# Designing an antibody Fv against a four-helix bundle copper-binding protein

The target is a four-helix bundle copper-binding protein from Pseudomonadota: MVLTGYVTIRLCLRLKQTNLRNECETQSAKTIESIDRRKLLIGAGAIVSVASAGAAWGASVHQHQPSYNKQGIIDASIDCIKKGQACVDHCLELFKTGDTSVAECADAVHEMLAICTALSQFASYQSRHLKSLAKVCIDVCQDCENECRKHAEKHAACKACANACANCIEECQKIVG

The starting Fv, with its heavy chain (HC) and light chain (LC) each numbered sequentially: VH: QVQLVQSGAELKKPGSSVKVSCKASGYDFEDYRMNWVKQAPGQGLEWIGRINPGRGSTHYNQDFKDKATLTVDKSTNTAYMELSSLRSEDTAVYYCARTYYINLEDWGQGTLVTVSS VL: DIQMTQSPSTLSASVGDRVTITCKASENILRRLSWYQQKPGKAPKLLIYGASKLQTGVPSRFSGSGSGTDFTLTISSLQPDDFATYYCGQSLSIDTTFGQGTKVEVK

The predicted pose of the binder on its target:
Amino acid sequence: MVLTGYVTIRLCLRLKQTNLRNECETQSAKTIESIDRRKLLIGAGAIVSVASAGAAWGASVHQHQPSYNKQGIIDASIDCIKKGQACVDHCLELFKTGDTSVAECADAVHEMLAICTALSQFASYQSRHLKSLAKVCIDVCQDCENECRKHAEKHAACKACANACANCIEECQKIVG
Amino acid sequence: QVQLVQSGAELKKPGSSVKVSCKASGYDFEDYRMNWVKQAPGQGLEWIGRINPGRGSTHYNQDFKDKATLTVDKSTNTAYMELSSLRSEDTAVYYCARTYYINLEDWGQGTLVTVSS
Amino acid sequence: DIQMTQSPSTLSASVGDRVTITCKASENILRRLSWYQQKPGKAPKLLIYGASKLQTGVPSRFSGSGSGTDFTLTISSLQPDDFATYYCGQSLSIDTTFGQGTKVEVK
């Protein structure tokens, strides 16, 4: 198992298995023949490390964190940003026509955009402050949802933003409880 | 304008199941969560769970996750709660309630479920 | 889970009295607290949301205050229609939780 380290390196895939292969063979002094057939042999060790490692003892081939909770917040906050920008753009078009009825909605959406930007980043980096930020985000998104619902019957952008805020509130509620 | 109308009282035997309905009107059913709340005779309010009709996702009070199942029928704007393996302690009035501003703002009239031999 | 504790459990009062009911949360819930009134045989009715905001149609003799963990419902001058059970409920977390209730009854 030695060499352990290096030999294997030559064999290993850099990336996931791809249609192309690289890797993998030393065939230095000798010809590295078509590695394809030997791929397994090559990578194995490697894995070397794993092979060893592992056995496969079932080392979790899915080292992903539980994605649904973290991913839920990330997806919801990004959707809020997307729908919020569209909502603000729509509010500005109404202002250009002299219609200022959505002014409080636009203000609430601006605040929501700021906090959802931070929320998505804190969730992505698993900040130890995520729970505290989520508590504030619930308030900000509730204000935003409230203002946008006032205009949802007339303006699809406001309805979409309100629904995104509601979803973000739920994702925040999952981690503060 | 918002109305939540629940199905009528049910008398059930232990071990059976019951499905309580809550028909919503006066708002966009898919846009707001529907909650279910239990009130046993002489007792306080106990939250059972919530369903998002637009996404179908649910969240349950841990004490009810093996007792209650929440569903919706979007074509009829109706929320359902099914209680399984009924026991005498399941005797209660069950309310549906719509979430608005994260509060339980609109409530159905309640459905009495009585479980007795 | 966020536990909500109401005090007192029962309160005897007369028409015209000032009534105060308290609710404590086991952790900071900001202002995510609501008050509900329930009369016998009827569904609960939302009175106060956001700790202090009156729901439409609620008489101004009702008021709410507090933030964080300590909240208060006040009825400035009790009316015959106000004999009921009152519940606080938090809506910060995904699991909605209620206080155990405070029954306001005739002295």

Nothing here rests on a binding experiment; every structure and outcome is a prediction.

## The heavy-chain loops and LC position 94

What does an aromatic ring do at HC position 31? HC D31Y is strongly disfavored by the calculation. The aspartate forms salt bridges with target R149 and K159 and hydrogen bonds to N163, while its backbone bonds to R149. With tyrosine, no reliable binding arrangement emerges, suggesting that this basic patch needs the negative charge.

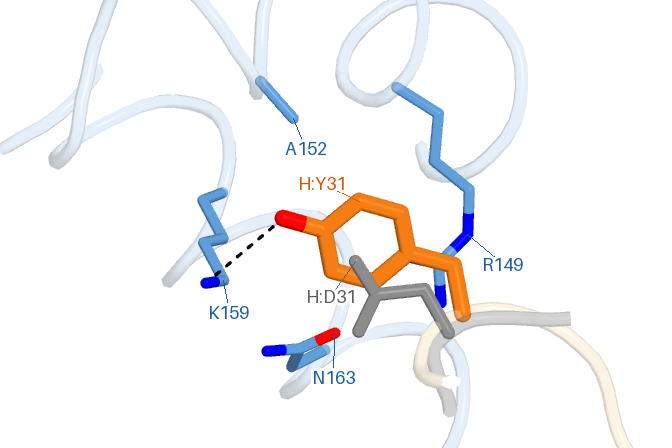
HC D31Y beside target R149, K159 and N163, with the old side chain in gray, the new one in orange and target residues in blue. Dashes in these pictures mark polar contacts in a single prediction; the text counts only contacts that most of the models share.

How do HC D31E, HC Y101F and LC I94G fare together? They come out far behind in the prediction, which cannot place the antibody with confidence. Glutamate lengthens the acid at the basic patch, phenylalanine lacks the hydroxyl of a tyrosine that hydrogen bonds to target N146, and glycine removes a side chain resting on target E170, Q173 and K174. Any of the three could be responsible.

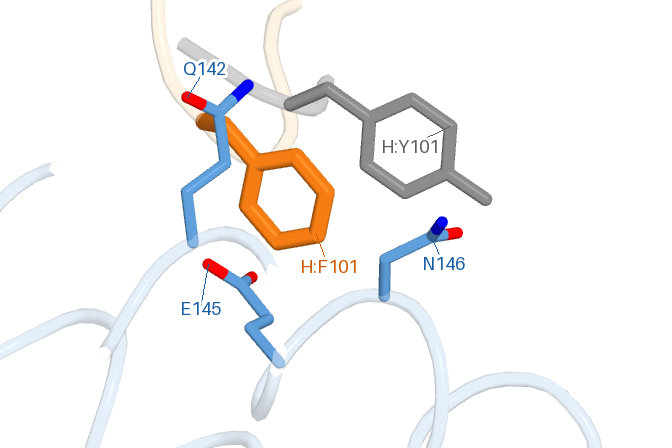
HC Y101F near target Q142, E145 and N146, with the variant overlaid on the earlier design's pose.

Can leucine stand in for its isomer in CDR-L3? LC I94L underperforms in silico. Leucine still lies against target Q173 and K174, but loses the contact with E170 and the hydrogen bond between its own backbone and that of Q173. Side-chain shape may help hold the loop where that bond can form.

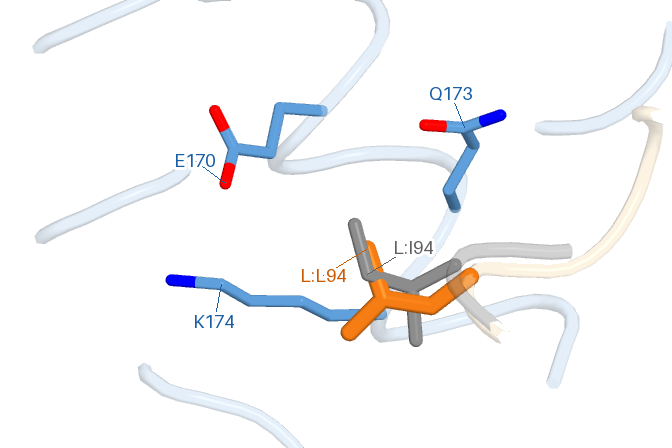
LC I94L with target E170, Q173 and K174.

Does the hydroxyl at HC position 32 matter? HC Y32F leaves the prediction essentially unchanged. Both rings lean on target R149, so the ring seems to do the work. The starting design remains the current lead.

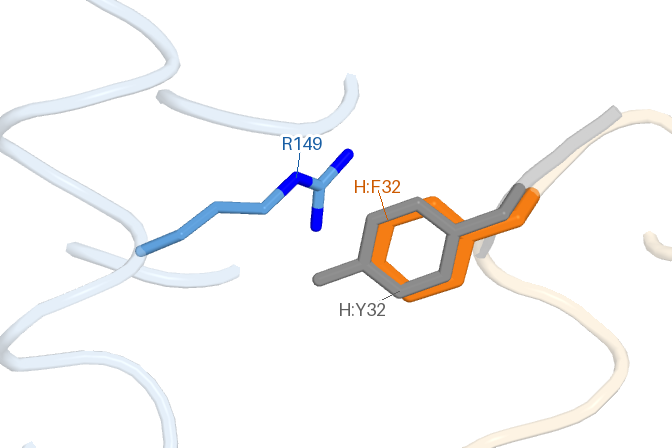
HC Y32F next to target R149.

What happens when arginine enters CDR-H3? HC Y101R is favored by the calculation and becomes the current lead. Like tyrosine, it rests against target N146 and bonds through its backbone to Q142, but the hydrogen bond to N146 disappears. These contacts do not explain the gain.

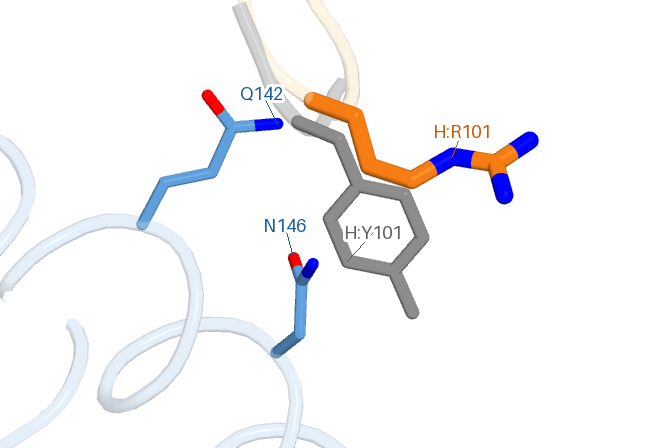
HC Y101R with target Q142 and N146.

## CDR-H1, CDR-L3 and the target's C-terminal end

What follows from shrinking three side chains with HC D28G, LC L92G and LC I94V? The combination underperforms badly in silico. HC G28 cannot keep the salt bridge to target K159, LC G92 only grazes the V176 that leucine covered, and LC V94 reaches G177 but gives up E170 and the backbone bond to Q173. HC R33 also loses its salt bridge to target E170. New hydrogen bonds elsewhere apparently fail to compensate, though no single substitution can be blamed.

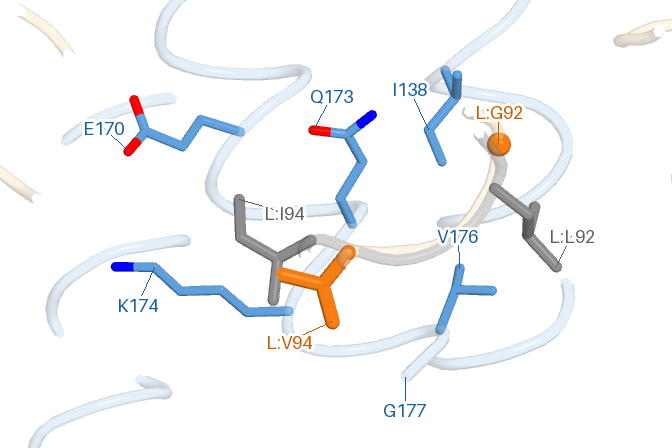
LC I94V and LC L92G among target I138, E170, Q173, K174, V176 and G177.

And what of HC R33N, LC L92Q and LC S93Y? The calculation heavily disfavors this set and finds no dependable complex. Asparagine lacks the charge of HC R33, which pairs with target E170 and also hydrogen bonds to N167. Glutamine brings a polar group to target V176, and tyrosine adds bulk where serine only brushes the target. Their individual effects cannot be separated.

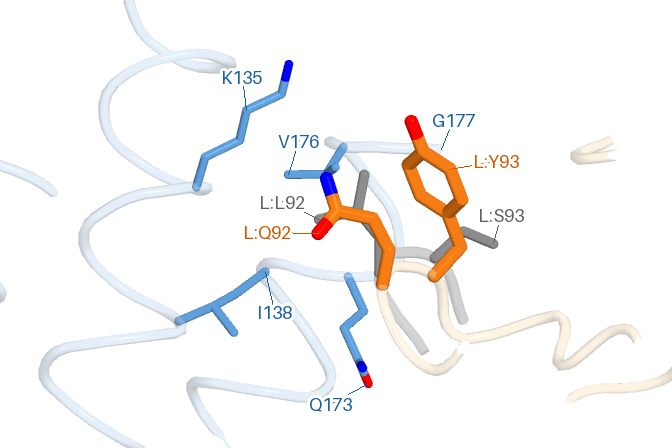
LC L92Q and LC S93Y near target K135, I138, Q173, V176 and G177.

How does a positive charge sit at HC position 32? HC Y32R falls far behind the current lead in the prediction. Arginine gains a salt bridge to target E145 and still contacts R149, but now two positive groups sit close together. That repulsion plausibly outweighs the new pairing, whereas neutral tyrosine and phenylalanine both fit.

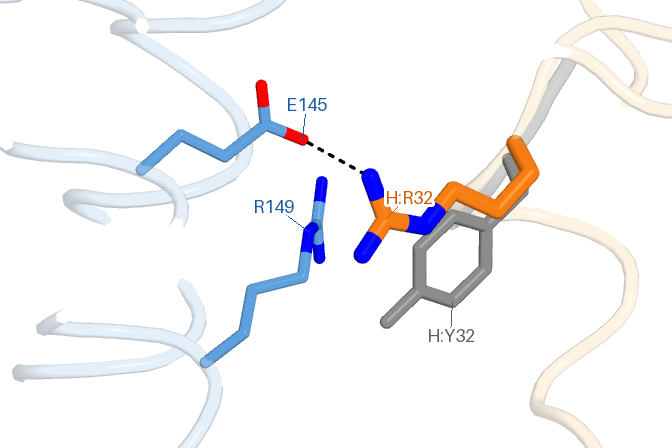
HC Y32R with target E145 and R149.

Does a small polar residue suit LC position 94? LC I94T is sharply disfavored by the calculation. Threonine hydrogen bonds to the backbone of target Q173 and K174, yet no longer packs against E170 or K174. As with leucine and valine, the backbone-to-backbone bond with Q173 goes too, which points to a need for isoleucine's particular size and shape.

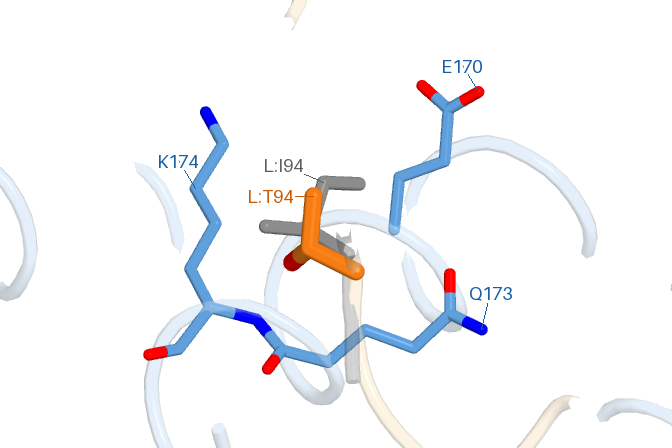
LC I94T beside target E170, Q173 and K174.

## CDR-L1 and the surface around target D139

What does a charge bring to LC position 30? LC L30R outperforms the current lead in silico and replaces it. Leucine touches only target K135; arginine keeps that contact, extends to V136 and forms a salt bridge with D139. The backbone of LC N28 also picks up a hydrogen bond to target K135, while two packing contacts elsewhere lapse. Arginine probably suits the spot because its stem can pack while its tip reaches the acid.

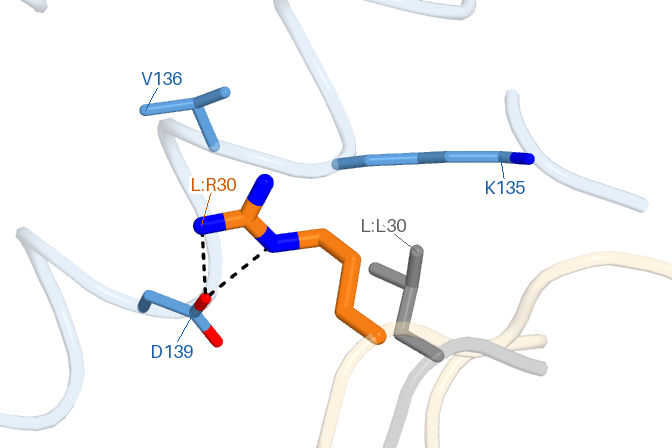
LC L30R with target K135, V136 and D139.

Does the nearby LC position 32 need its arginine? LC R32Y comes out about level in the prediction and is not kept. Tyrosine trades the salt bridge with target D139 for hydrogen bonds to that residue and packing on I138 and D139. LC R31 takes up a salt bridge to the same acid, which may offset the lost charge, although some other CDR-L1 contacts drop away.

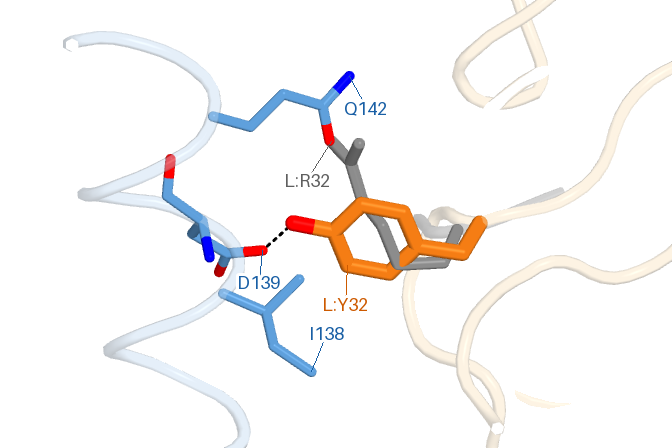
LC R32Y with target I138, D139 and Q142.

## CDR-H3, CDR-L3 and the basic patch

How does the interface respond to HC I102L, LC L92F and LC S93V? The trio comes out ahead in the prediction, and all three carry forward. LC F92 adds target I138 to the leucine's contacts with K135 and V176, and LC V93 covers V176 as well as G177. HC L102 keeps target Q142 but leaves I169, and LC I94 lets go of E170 while retaining its backbone bond. Fuller coverage of the target's nonpolar residues may help, but this trial cannot divide the credit.

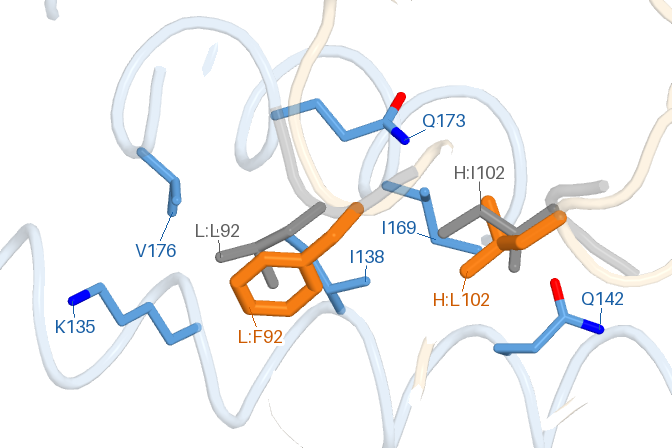
LC L92F and HC I102L among target K135, I138, Q142, I169, Q173 and V176.

What if HC position 102 alone goes back? HC L102I underperforms by a wide margin in silico. Leucine sits against target Q142, whereas the isoleucine variant cannot be placed convincingly. Since isoleucine works in earlier designs, the need for leucine seems to depend on the new CDR-L3 residues.

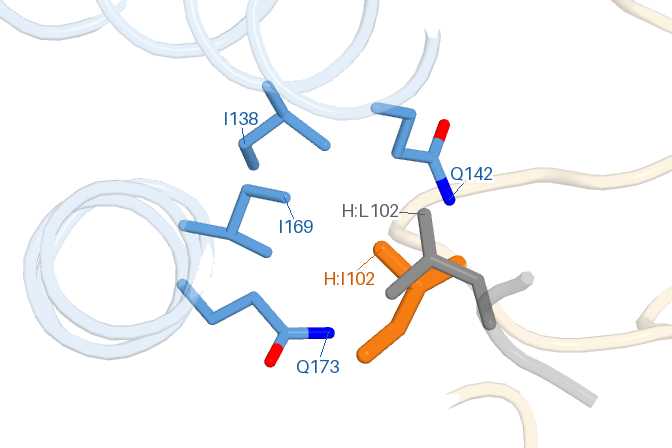
HC L102I near target I138, Q142, I169 and Q173.

What difference does one more carbon make at LC position 93? With LC V93I, the design drops far behind in the prediction and has no trustworthy pose. Valine fits against target V176 and G177, and space there may be tight, which would also agree with the poor result of the set containing LC S93Y.

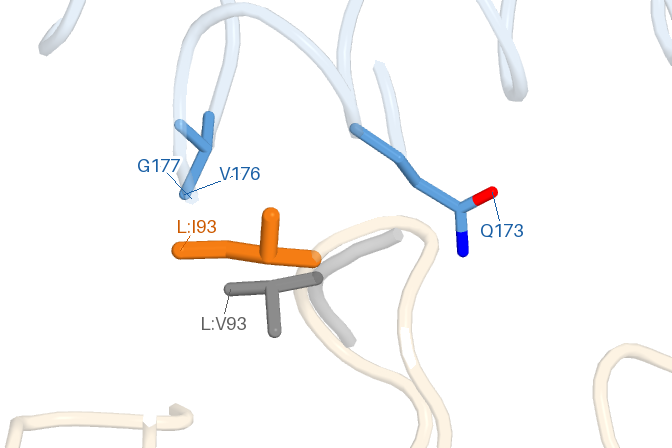
LC V93I near target Q173, V176 and G177, with the variant overlaid on the earlier design's pose.

Can an amide replace the acid at HC position 31? The calculation strongly disfavors HC D31N and settles on no clear arrangement. Asparagine is close to aspartate in shape but cannot form its salt bridges to target R149 and K159. Charge therefore looks essential; length may matter too, but glutamate appears only alongside other substitutions.

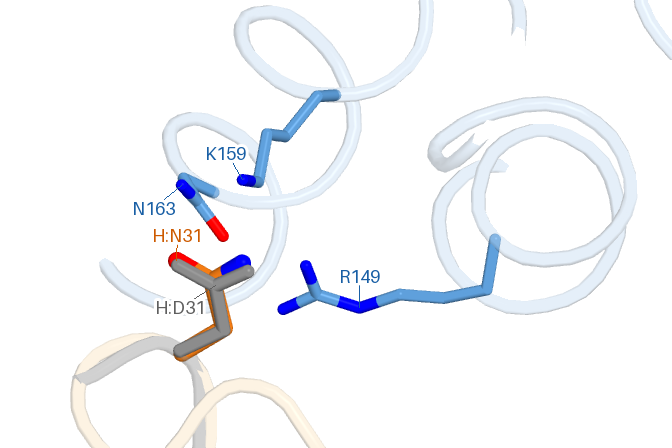
HC D31N near target R149, K159 and N163, with the variant overlaid on the earlier design's pose.

How does a polar side chain fare at HC position 102? HC L102Q trails the current lead by a long way in silico. Glutamine contacts target I169 as well as Q142, but the antibody shifts. Despite some new contacts, HC D31 loses its salt bridge to target R149, LC R30 leaves K135 and LC F92 leaves I138. Leucine's nonpolar shape seems to help seat both chains.

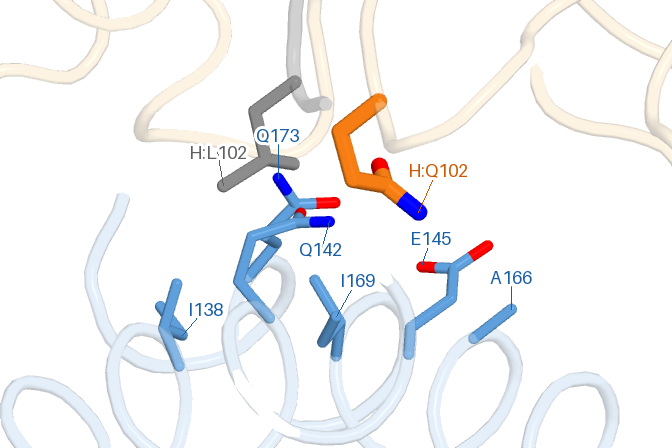
HC L102Q among target I138, Q142, E145, A166, I169 and Q173.

## What this target wants from a binder

The best design overall carries HC Y101R and I102L with LC L30R, L92F and S93V. It comes out far ahead of the start in the prediction, with a confidently modelled interface.

Its sequence is: VH: QVQLVQSGAELKKPGSSVKVSCKASGYDFEDYRMNWVKQAPGQGLEWIGRINPGRGSTHYNQDFKDKATLTVDKSTNTAYMELSSLRSEDTAVYYCARTYRLNLEDWGQGTLVTVSS VL: DIQMTQSPSTLSASVGDRVTITCKASENIRRRLSWYQQKPGKAPKLLIYGASKLQTGVPSRFSGSGSGTDFTLTISSLQPDDFATYYCGQSFVIDTTFGQGTKVEVK

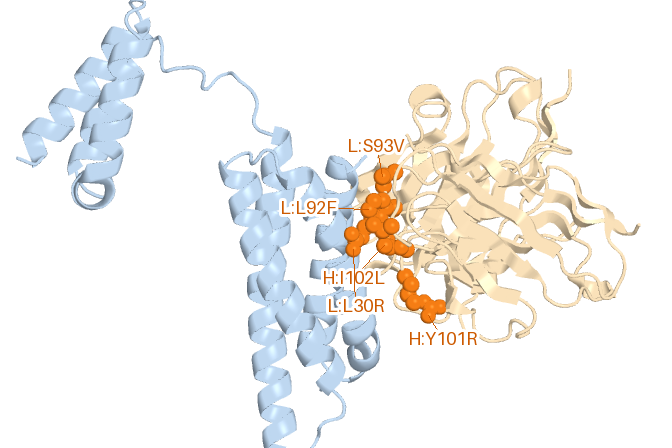
The final complex, with the target in pale blue, the binder in pale orange and side chains that differ from the start as orange spheres.

The predictions favor matching the target's charges. HC D31 pairs with target R149 and K159, supported by HC D28 at K159, and a neutral ring at HC position 32 lies against R149. HC R33 meets target E170, while LC R30 and R32 meet D139, with tyrosine an even trade at LC position 32. Arginine is also preferred at HC position 101, though it makes no clear target contact in the final model.

Elsewhere, the calculations favor closely fitted nonpolar side chains: HC L102 on target Q142, LC F92 across K135, I138 and V176, LC V93 on V176 and G177, and LC I94 on Q173 and K174 with its backbone bond intact.

They argue against neutralizing HC D31, placing a positive charge beside target R149, enlarging LC V93, or putting polar residues at HC position 102 or LC position 94. At those last two sites, even exchanging leucine and isoleucine carries a predicted cost.